A binder at this site had to fit a glycine- and proline-containing turn, with few side chains to grip, while accommodating acidic, basic and polar groups on the helices and loops around it. The target was a putative amidohydrolase (omega amidase) from Bacillota, possibly a single domain of it, and the binder was an antibody Fv. All structures and effects on binding came from a prediction model, and none was measured.

Target: MDKIKVAAVQMPTVADKMENVRAVKDYLDKLKDYKPDFVVLPEMFCCPYQTSNFPVYAEKDGGPVWTQLSEYARQYGIYLIGGSVPEKDDQGSVYNTSYIFDRQGKQTGKHRKVHLFDIDIIGGQNF

Starting design: VH: EVQLVESGGGLVQPGGSLRLSCAASEITLERKVLRWVRQAPGKGLEWVSDIYLKDAAEYADSVKGRFSISRDNSKNTMYLQMSDLRAEDTAVYYCARGSDDNFWNFDVWGQGTTVTVSS VL: DIQMTQSPASLSASVGDRVTISCQASQDISDNLNWYQHKPGRAPKLLIFDASKLHTGVPSRFSGSGSGTHFTLTISSLQPEDIATYYCLQSRSFPSTFGGGTKVEIK

Predicted structure:
Amino acid sequence: MDKIKVAAVQMPTVADKMENVRAVKDYLDKLKDYKPDFVVLPEMFCCPYQTSNFPVYAEKDGGPVWTQLSEYARQYGIYLIGGSVPEKDDQGSVYNTSYIFDRQGKQTGKHRKVHLFDIDIIGGQNF
Amino acid sequence: EVQLVESGGGLVQPGGSLRLSCAASEITLERKVLRWVRQAPGKGLEWVSDIYLKDAAEYADSVKGRFSISRDNSKNTMYLQMSDLRAEDTAVYYCARGSDDNFWNFDVWGQGTTVTVSS
Amino acid sequence: DIQMTQSPASLSASVGDRVTISCQASQDISDNLNWYQHKPGRAPKLLIFDASKLHTGVPSRFSGSGSGTHFTLTISSLQPEDIATYYCLQSRSFPSTFGGGTKVEIK
């Protein structure tokens, strides 16, 4: 157990959030024979990288994207560094957030890279 | 074998409250996506609410603000707290658990519990 | 919200007949469509997932097809135990939405 296998995923991003999330499964399937210990997803892999998209695509912590990433980590038995996704809190603030999962799908890390906006109004404030 | 059992339905007056329970046996609800679906008399199936692994929840517009989904992992039970009940909420309520392979595939369901909202 | 339209609303057929039920989405849902069978007083039962994949334990007379906006459920040889209402469900976008159902009866 002295060596760690790491795979970094490069993937194109399309407009549909859940299509991007499902595409991760295709990459994980291709990596099965390599048997990585760690898989790293790209920043903002689930939405087009334009700041006007971040509030529209943002989910609360533990929403559908978080849940699917957690299940991928468990199903494939990998540590998953979930790149980053737009996250919103209960006050409507939007963050560029990275979630990290262990082989059981348990979140072991969360990092809000930058507080993207201080907004009091939900609904597409320009950044 | 019956793995999910709903309970807590009954007759309630408009504006009243009920809490539905969905108890699991031989399967776990911990770390699963869980769902409530209802069927009003003479109507089709209607999605009501989902709860995700960290207890983030989504609701149908028709129940948003009045219903609250939750889970208690220590009791292996999901709940639906219903408030400000209306005649339109009269239905059989089913609970379901998402599959291990794809949480959008709800393949374990309960038999339902009936809620009747009537004066 | 994505609207799901099923047709017909009801049908009657004889044992052994081929039955086809349609489901139309108001926008592209790719293959994110499931089919459920529901009998009164019973739990809903998953038949087909991802538009065309047969769920474990479901008889092979059931099949699904389609992608994008138009989907079909086919029962190749209707059996008495297939009397039920059939629902499509999209899970592409929140909120998840059911079709209105198709009630299948035996003549």

Residues were numbered sequentially along each chain, without an antibody numbering scheme. At the start, heavy-chain CDR-H2 lay against the target stretch from D61 to T67, CDR-H3 met the helix carrying target Q68 and Q75, and light-chain CDR-L3 reached target D16, E19 and P64.

Trial 1 introduced heavy-chain V33R+Y52Q, and the variant was predicted to bind far more weakly than the starting design. Heavy-chain Y52 had rested against target G63 and P64, while heavy-chain V33 had only grazed target T67. The variant could not be placed reliably. Losing a flat ring against the turn was one plausible cause, and crowding by a long, charged arginine was another. The starting sequence remained the working design.

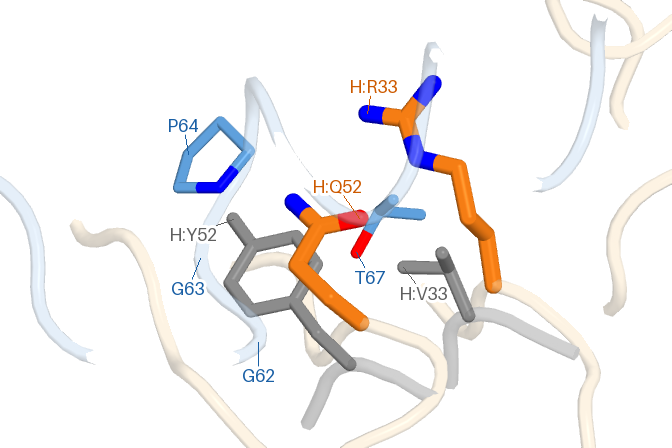
Heavy-chain V33R+Y52Q is shown near target G62, G63, P64 and T67, with old side chains gray, new ones orange and target residues blue. Throughout, dashed lines are the polar contacts of just the one model drawn; the text counts only contacts that most of the models share.

In trial 2, heavy-chain V33L+F103N made the modelled interaction much weaker. Heavy-chain F103 in CDR-H3 had packed against target T67 and Q68, and no dependable pose emerged afterward. A small, polar asparagine probably could not cover that helix surface as a phenyl ring did, although the larger leucine near target T67 may also have interfered.

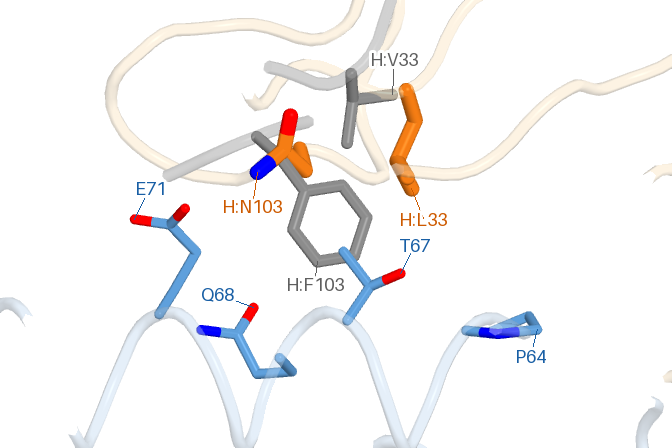
Heavy-chain V33L+F103N is shown with target P64, T67, Q68 and E71.

Trial 3, heavy-chain K32Q+N102S, was predicted to be tolerated, with essentially no change. Neither original residue had held a steady contact with the target. The new glutamine also made none, and the serine merely brushed target E71, consistent with both positions being peripheral. The pair was not carried forward.

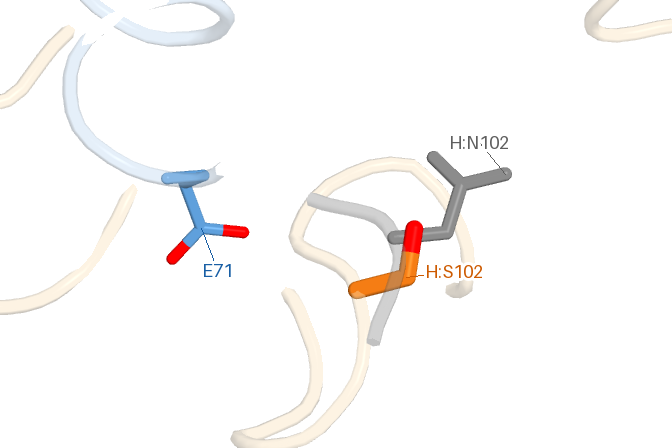
Heavy-chain N102S is shown beside target E71.

With heavy-chain K54H+F103Q in trial 4, predicted affinity was far lower. Heavy-chain K54 had lain along target D61, G62 and W66, forming a salt bridge to D61 and a hydrogen bond to target Q107. Histidine, shorter and mostly neutral, seemed ill suited to reproduce that arrangement. The ring of heavy-chain F103 was removed at the same time, so the lack of a credible pose could not be assigned to either substitution.

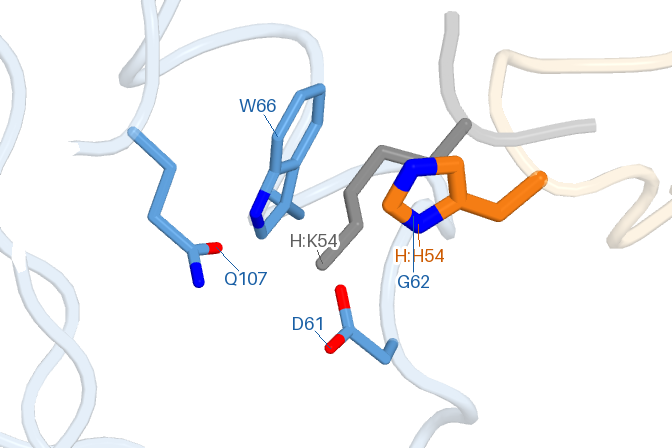
Heavy-chain K54H is shown among target D61, G62, W66 and Q107.

Trial 5 combined heavy-chain L53P + light-chain S96Q, and the result was predicted to bind more tightly. The leucine had contacted target W66 and T67, whereas the proline kept only T67. Light-chain position 96 had no lasting contact before or after, so the contacts did not explain the gain. Proline restricts the backbone and may have held CDR-H2 in a suitable shape. Both substitutions entered the working design.

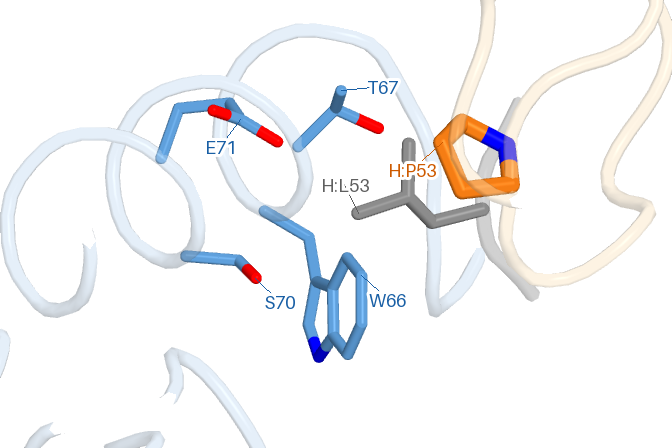
Heavy-chain L53P is shown against target W66, T67, S70 and E71.

In trial 6, heavy-chain K54M+D100H was predicted to be severely damaging. Methionine offered a long, flexible side chain like lysine, but lacked the charged amine that had engaged target D61 and Q107. Heavy-chain D100 had only skimmed target Q75, making the lysine the likelier source of the loss. That remained an inference, since the variant had no trustworthy pose.

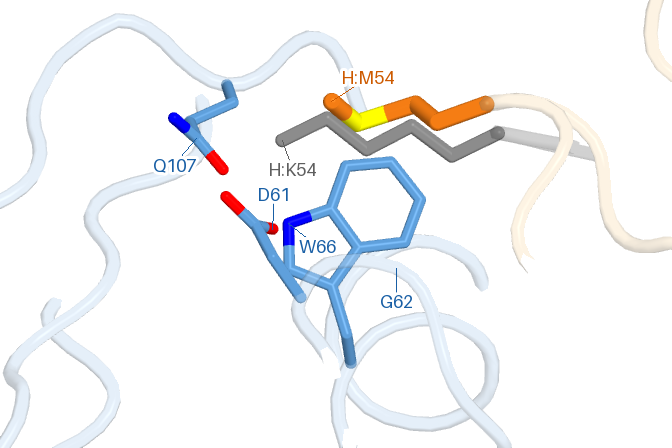
Heavy-chain K54M is shown with target D61, G62, W66 and Q107.

Trial 7 made heavy-chain P53L+N102S, and the modelled interaction got weaker. The restored leucine leaned on target W66 in place of the proline's contact with T67, and heavy-chain A56 lost its packing against target G62. Because the serine had been tolerated in trial 3 and light-chain Q96 was still present, this pointed toward proline as the useful part of trial 5.

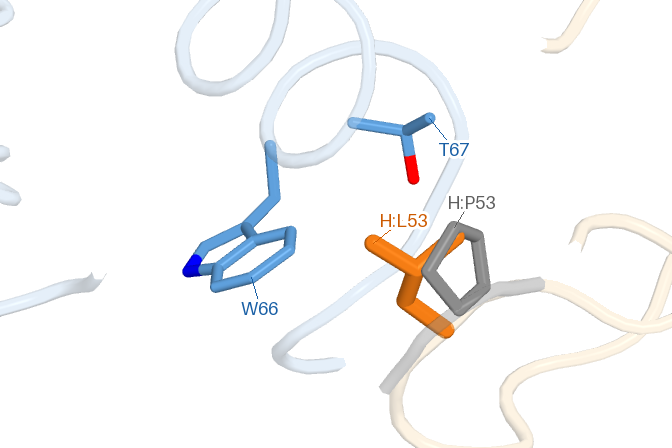
Heavy-chain P53L is shown next to target W66 and T67.

Heavy-chain P53M+A56G, in trial 8, gave lower predicted affinity. Methionine spread over target W66, T67 and E71, with a backbone hydrogen bond to T67, and glycine replaced alanine's packing on target G62 with a hydrogen bond between backbones. Light-chain N32 gained packing against target R22. Heavy-chain E58 settled against target P64 but also approached the like-charged target E59. That repulsion, or a looser CDR-H2, may have outweighed the added contacts.

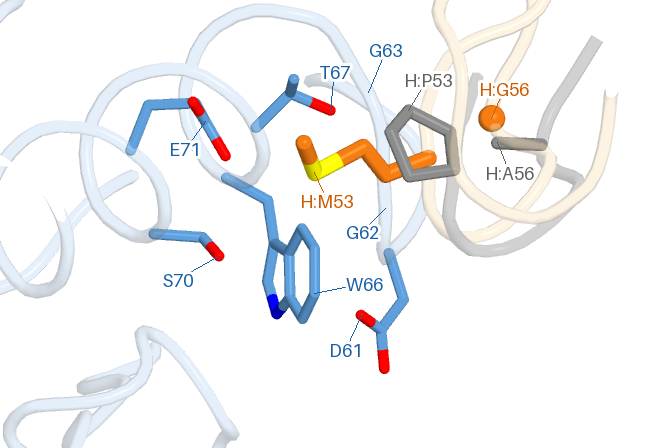
Heavy-chain P53M+A56G is shown with target D61, G62, G63, W66, T67, S70 and E71.

Trial 9, heavy-chain Y52R+D100S, left the antibody much less likely to bind, by the model. In the working design the tyrosine had covered target G63, P64 and T67, while the aspartate had scarcely reached target Q75. No reliable complex was obtained. As in trial 1, a flexible polar side chain appeared to be a poor replacement for the ring, though again a second substitution was present.

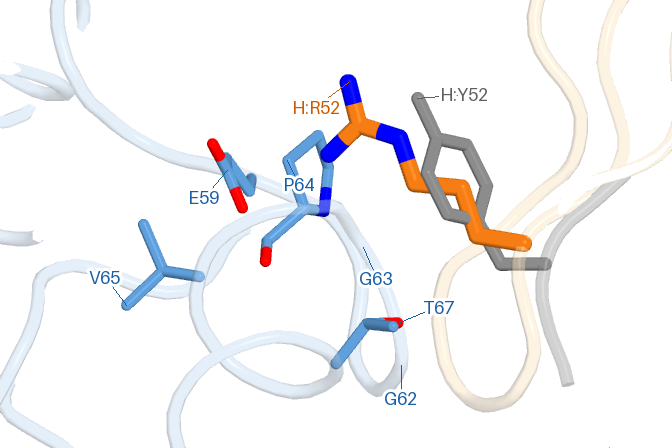
Heavy-chain Y52R is laid onto the earlier design's pose beside target E59, G62, G63, P64, V65 and T67.

For trial 10, heavy-chain K54M+A56Y was predicted to bind far more weakly. The lysine's salt bridge to target D61 was again made impossible, and a bulky ring replaced the methyl group that had sat against target G62. Either lost charge or crowding at the turn could have been responsible, but the variant's placement was too uncertain to tell.

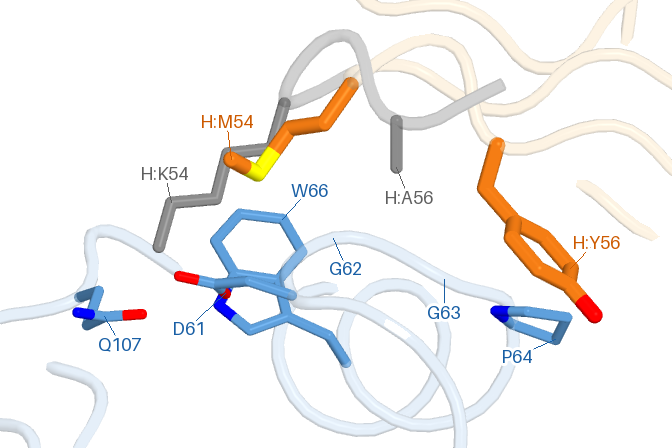
Heavy-chain K54M+A56Y is shown around target D61, G62, G63, P64, W66 and Q107.

Trial 11 introduced heavy-chain D55G+E58D, which was predicted to be advantageous. Neither original side chain had a persistent target contact. Afterward the glycine still had none, and the shorter acid only just reached target K60, so direct contacts explained little. Glycine may have eased the CDR-H2 turn, and removing a negative charge near target E59 and D61 may have helped. The pair was carried into the working design.

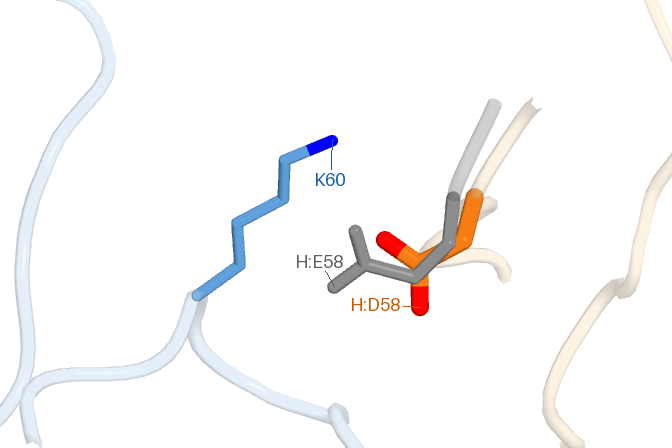
Heavy-chain E58D is shown near target K60.

In trial 12, heavy-chain Y52F+K54I lowered predicted affinity sharply. Phenylalanine preserved the ring that had lain on target G63 and P64, removing only its hydroxyl. Branched, nonpolar isoleucine could supply neither of the lysine's polar bonds to target D61 and Q107. It was the stronger suspect for the absence of a convincing pose, although a role for the hydroxyl was not excluded.

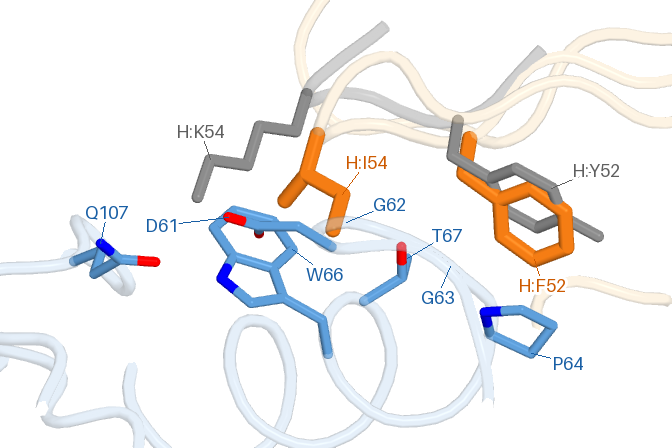
Heavy-chain Y52F+K54I is laid onto the earlier design's pose with target D61, G62, G63, P64, W66, T67 and Q107.

Trial 13 paired heavy-chain Y52V + light-chain R92L, and the modelled interaction became much weaker. Light-chain R92 had formed salt bridges with target D16 and E19, despite lying near the positive target R22. Leucine could not pair with those acids, and valine offered much less surface than tyrosine to target G63 and P64. The model found no firm placement, perhaps because separate parts of the interface were disturbed together.

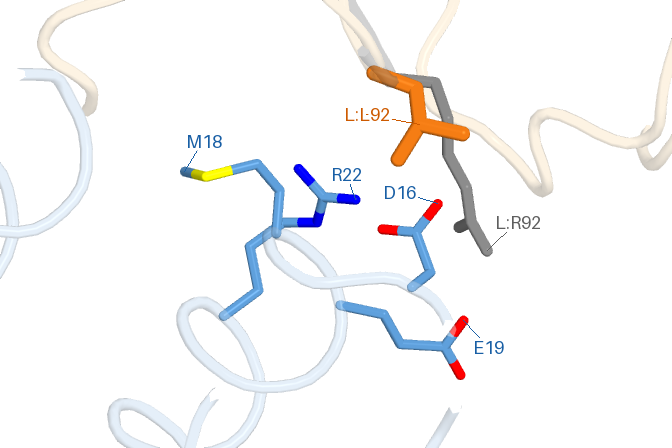
Light-chain R92L is laid onto the earlier design's pose near target D16, M18, E19 and R22.

With heavy-chain P53L+A56L in trial 14, the design was predicted to bind more weakly. Heavy-chain position 53 again traded target T67 for W66, and heavy-chain L56 pressed against target K60, G62 and G63, on a loop that alanine had touched only lightly. Hydrogen bonds appeared elsewhere, to target S70, Q75 and R22, but packing was lost between heavy-chain Y52 and target G63 and between heavy-chain R31 and target R74. The result again fitted a preference for proline, with the bulkier heavy-chain L56 possibly displacing the tyrosine.

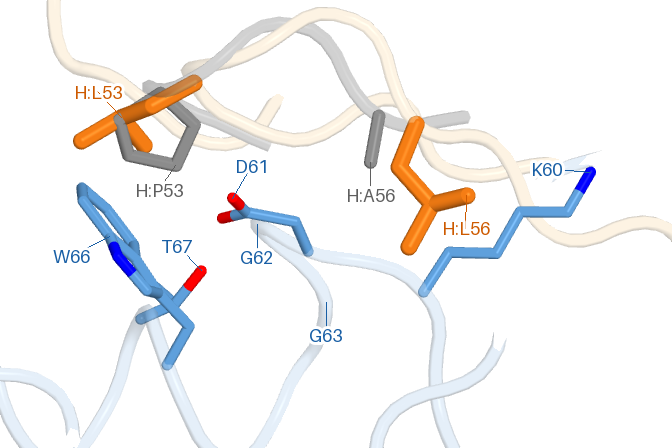
Heavy-chain P53L+A56L is shown with target K60, D61, G62, G63, W66 and T67.

Trial 15, heavy-chain R31G+K32F, was predicted to be damaging. Heavy-chain R31 in CDR-H1 had made a salt bridge to target E71 and lain against target R74 despite their like charges. Neither the glycine nor the phenylalanine engaged the target steadily. Heavy-chain D100 gained a salt bridge and a backbone hydrogen bond to target R74, which apparently did not compensate.

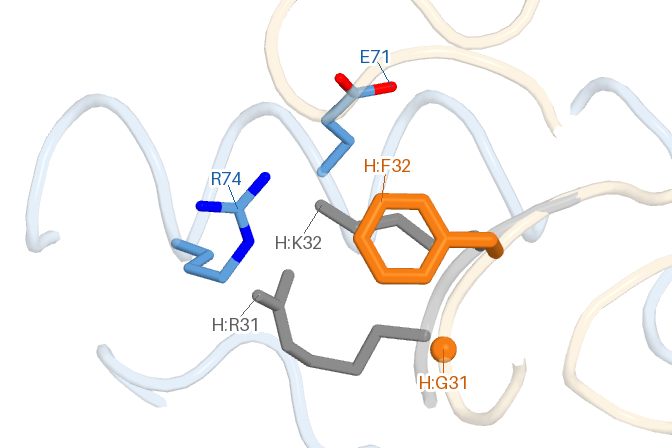
Heavy-chain R31G+K32F is shown beside target E71 and R74.

In trial 16, heavy-chain R31G+D100E left predicted affinity about the same. Glycine kept only a glancing contact with target E71, and the backbone hydrogen bond at heavy-chain position 100 moved from target Q75 to R74. New hydrogen bonds joined heavy-chain D101 to target Q75, heavy-chain W104 to target Q68, and light-chain R92 to target R22. The arginine thus seemed dispensable here: either these bonds made up for it, or the phenylalanine had caused the loss in trial 15. The working design was unchanged.

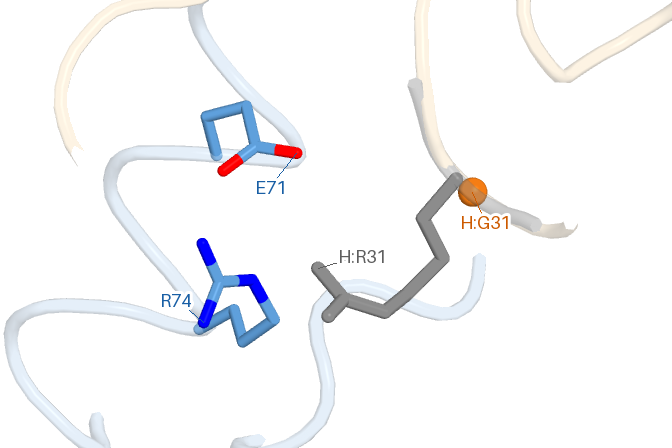
Heavy-chain R31G is shown with target E71 and R74.

Trial 17 made heavy-chain Y52L+D100G, and the variant was far less likely to bind, by the model. The antibody shifted, with leucine meeting target K60 and G62 instead of G63 and P64, and glycine losing the backbone hydrogen bond to target Q75. Heavy-chain P53 left target T67, heavy-chain F103 exchanged target Q68 for G63, and heavy-chain R31 gave up packing on target R74 while bonding to S70. Hydrophobicity alone seemed insufficient at heavy-chain position 52, although a more flexible CDR-H3 could have contributed.

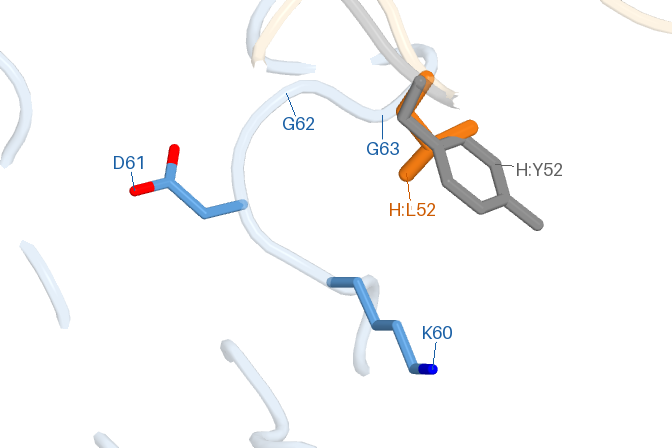
Heavy-chain Y52L is shown near target K60, D61, G62 and G63, with the old binder laid onto the new pose.

The best design overall was that of trial 11, carrying heavy-chain L53P+D55G+E58D and light-chain S96Q. It was predicted to bind far more tightly than the start, with moderate confidence in the modelled interface.

Final design: VH: EVQLVESGGGLVQPGGSLRLSCAASEITLERKVLRWVRQAPGKGLEWVSDIYPKGAADYADSVKGRFSISRDNSKNTMYLQMSDLRAEDTAVYYCARGSDDNFWNFDVWGQGTTVTVSS VL: DIQMTQSPASLSASVGDRVTISCQASQDISDNLNWYQHKPGRAPKLLIFDASKLHTGVPSRFSGSGSGTHFTLTISSLQPEDIATYYCLQSRSFPQTFGGGTKVEIK

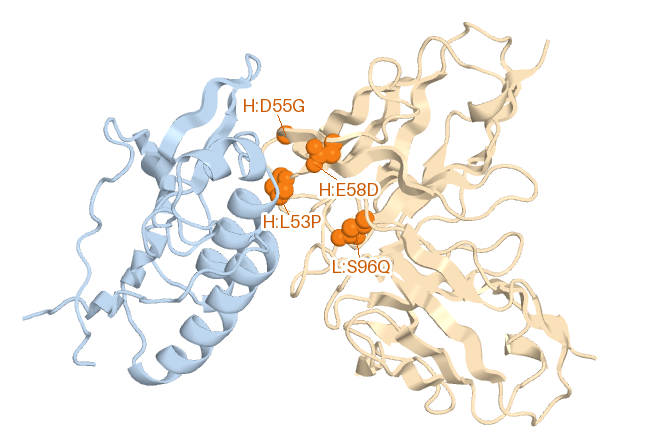
The whole final complex is shown with the target pale blue, the binder pale orange and side chains that differ from the start as orange spheres.

The predictions favored an interface centred on the target's turn and the helix following it. They pointed to a tyrosine ring at heavy-chain position 52 over target G63 and P64, proline at heavy-chain 53 against target T67, and a long, positive side chain at heavy-chain 54 reaching target D61 and Q107. Aromatic heavy-chain F103 covered target P64, T67 and Q68, joined at P64 by heavy-chain W104, while light-chain R92 supplied a positive partner for target D16 and E19. Backbone hydrogen bonds linked heavy-chain A57 and D100 to target K60 and Q75, respectively. Heavy-chain G55 and D58 were favored together despite little direct contact.

Because substitutions came in pairs, each single-position preference remained an inference. The predictions argued against removing the rings at heavy-chain 52 and 103, neutralizing heavy-chain K54 or light-chain R92, and replacing heavy-chain P53 with a larger, flexible side chain, even in variants that gained contacts.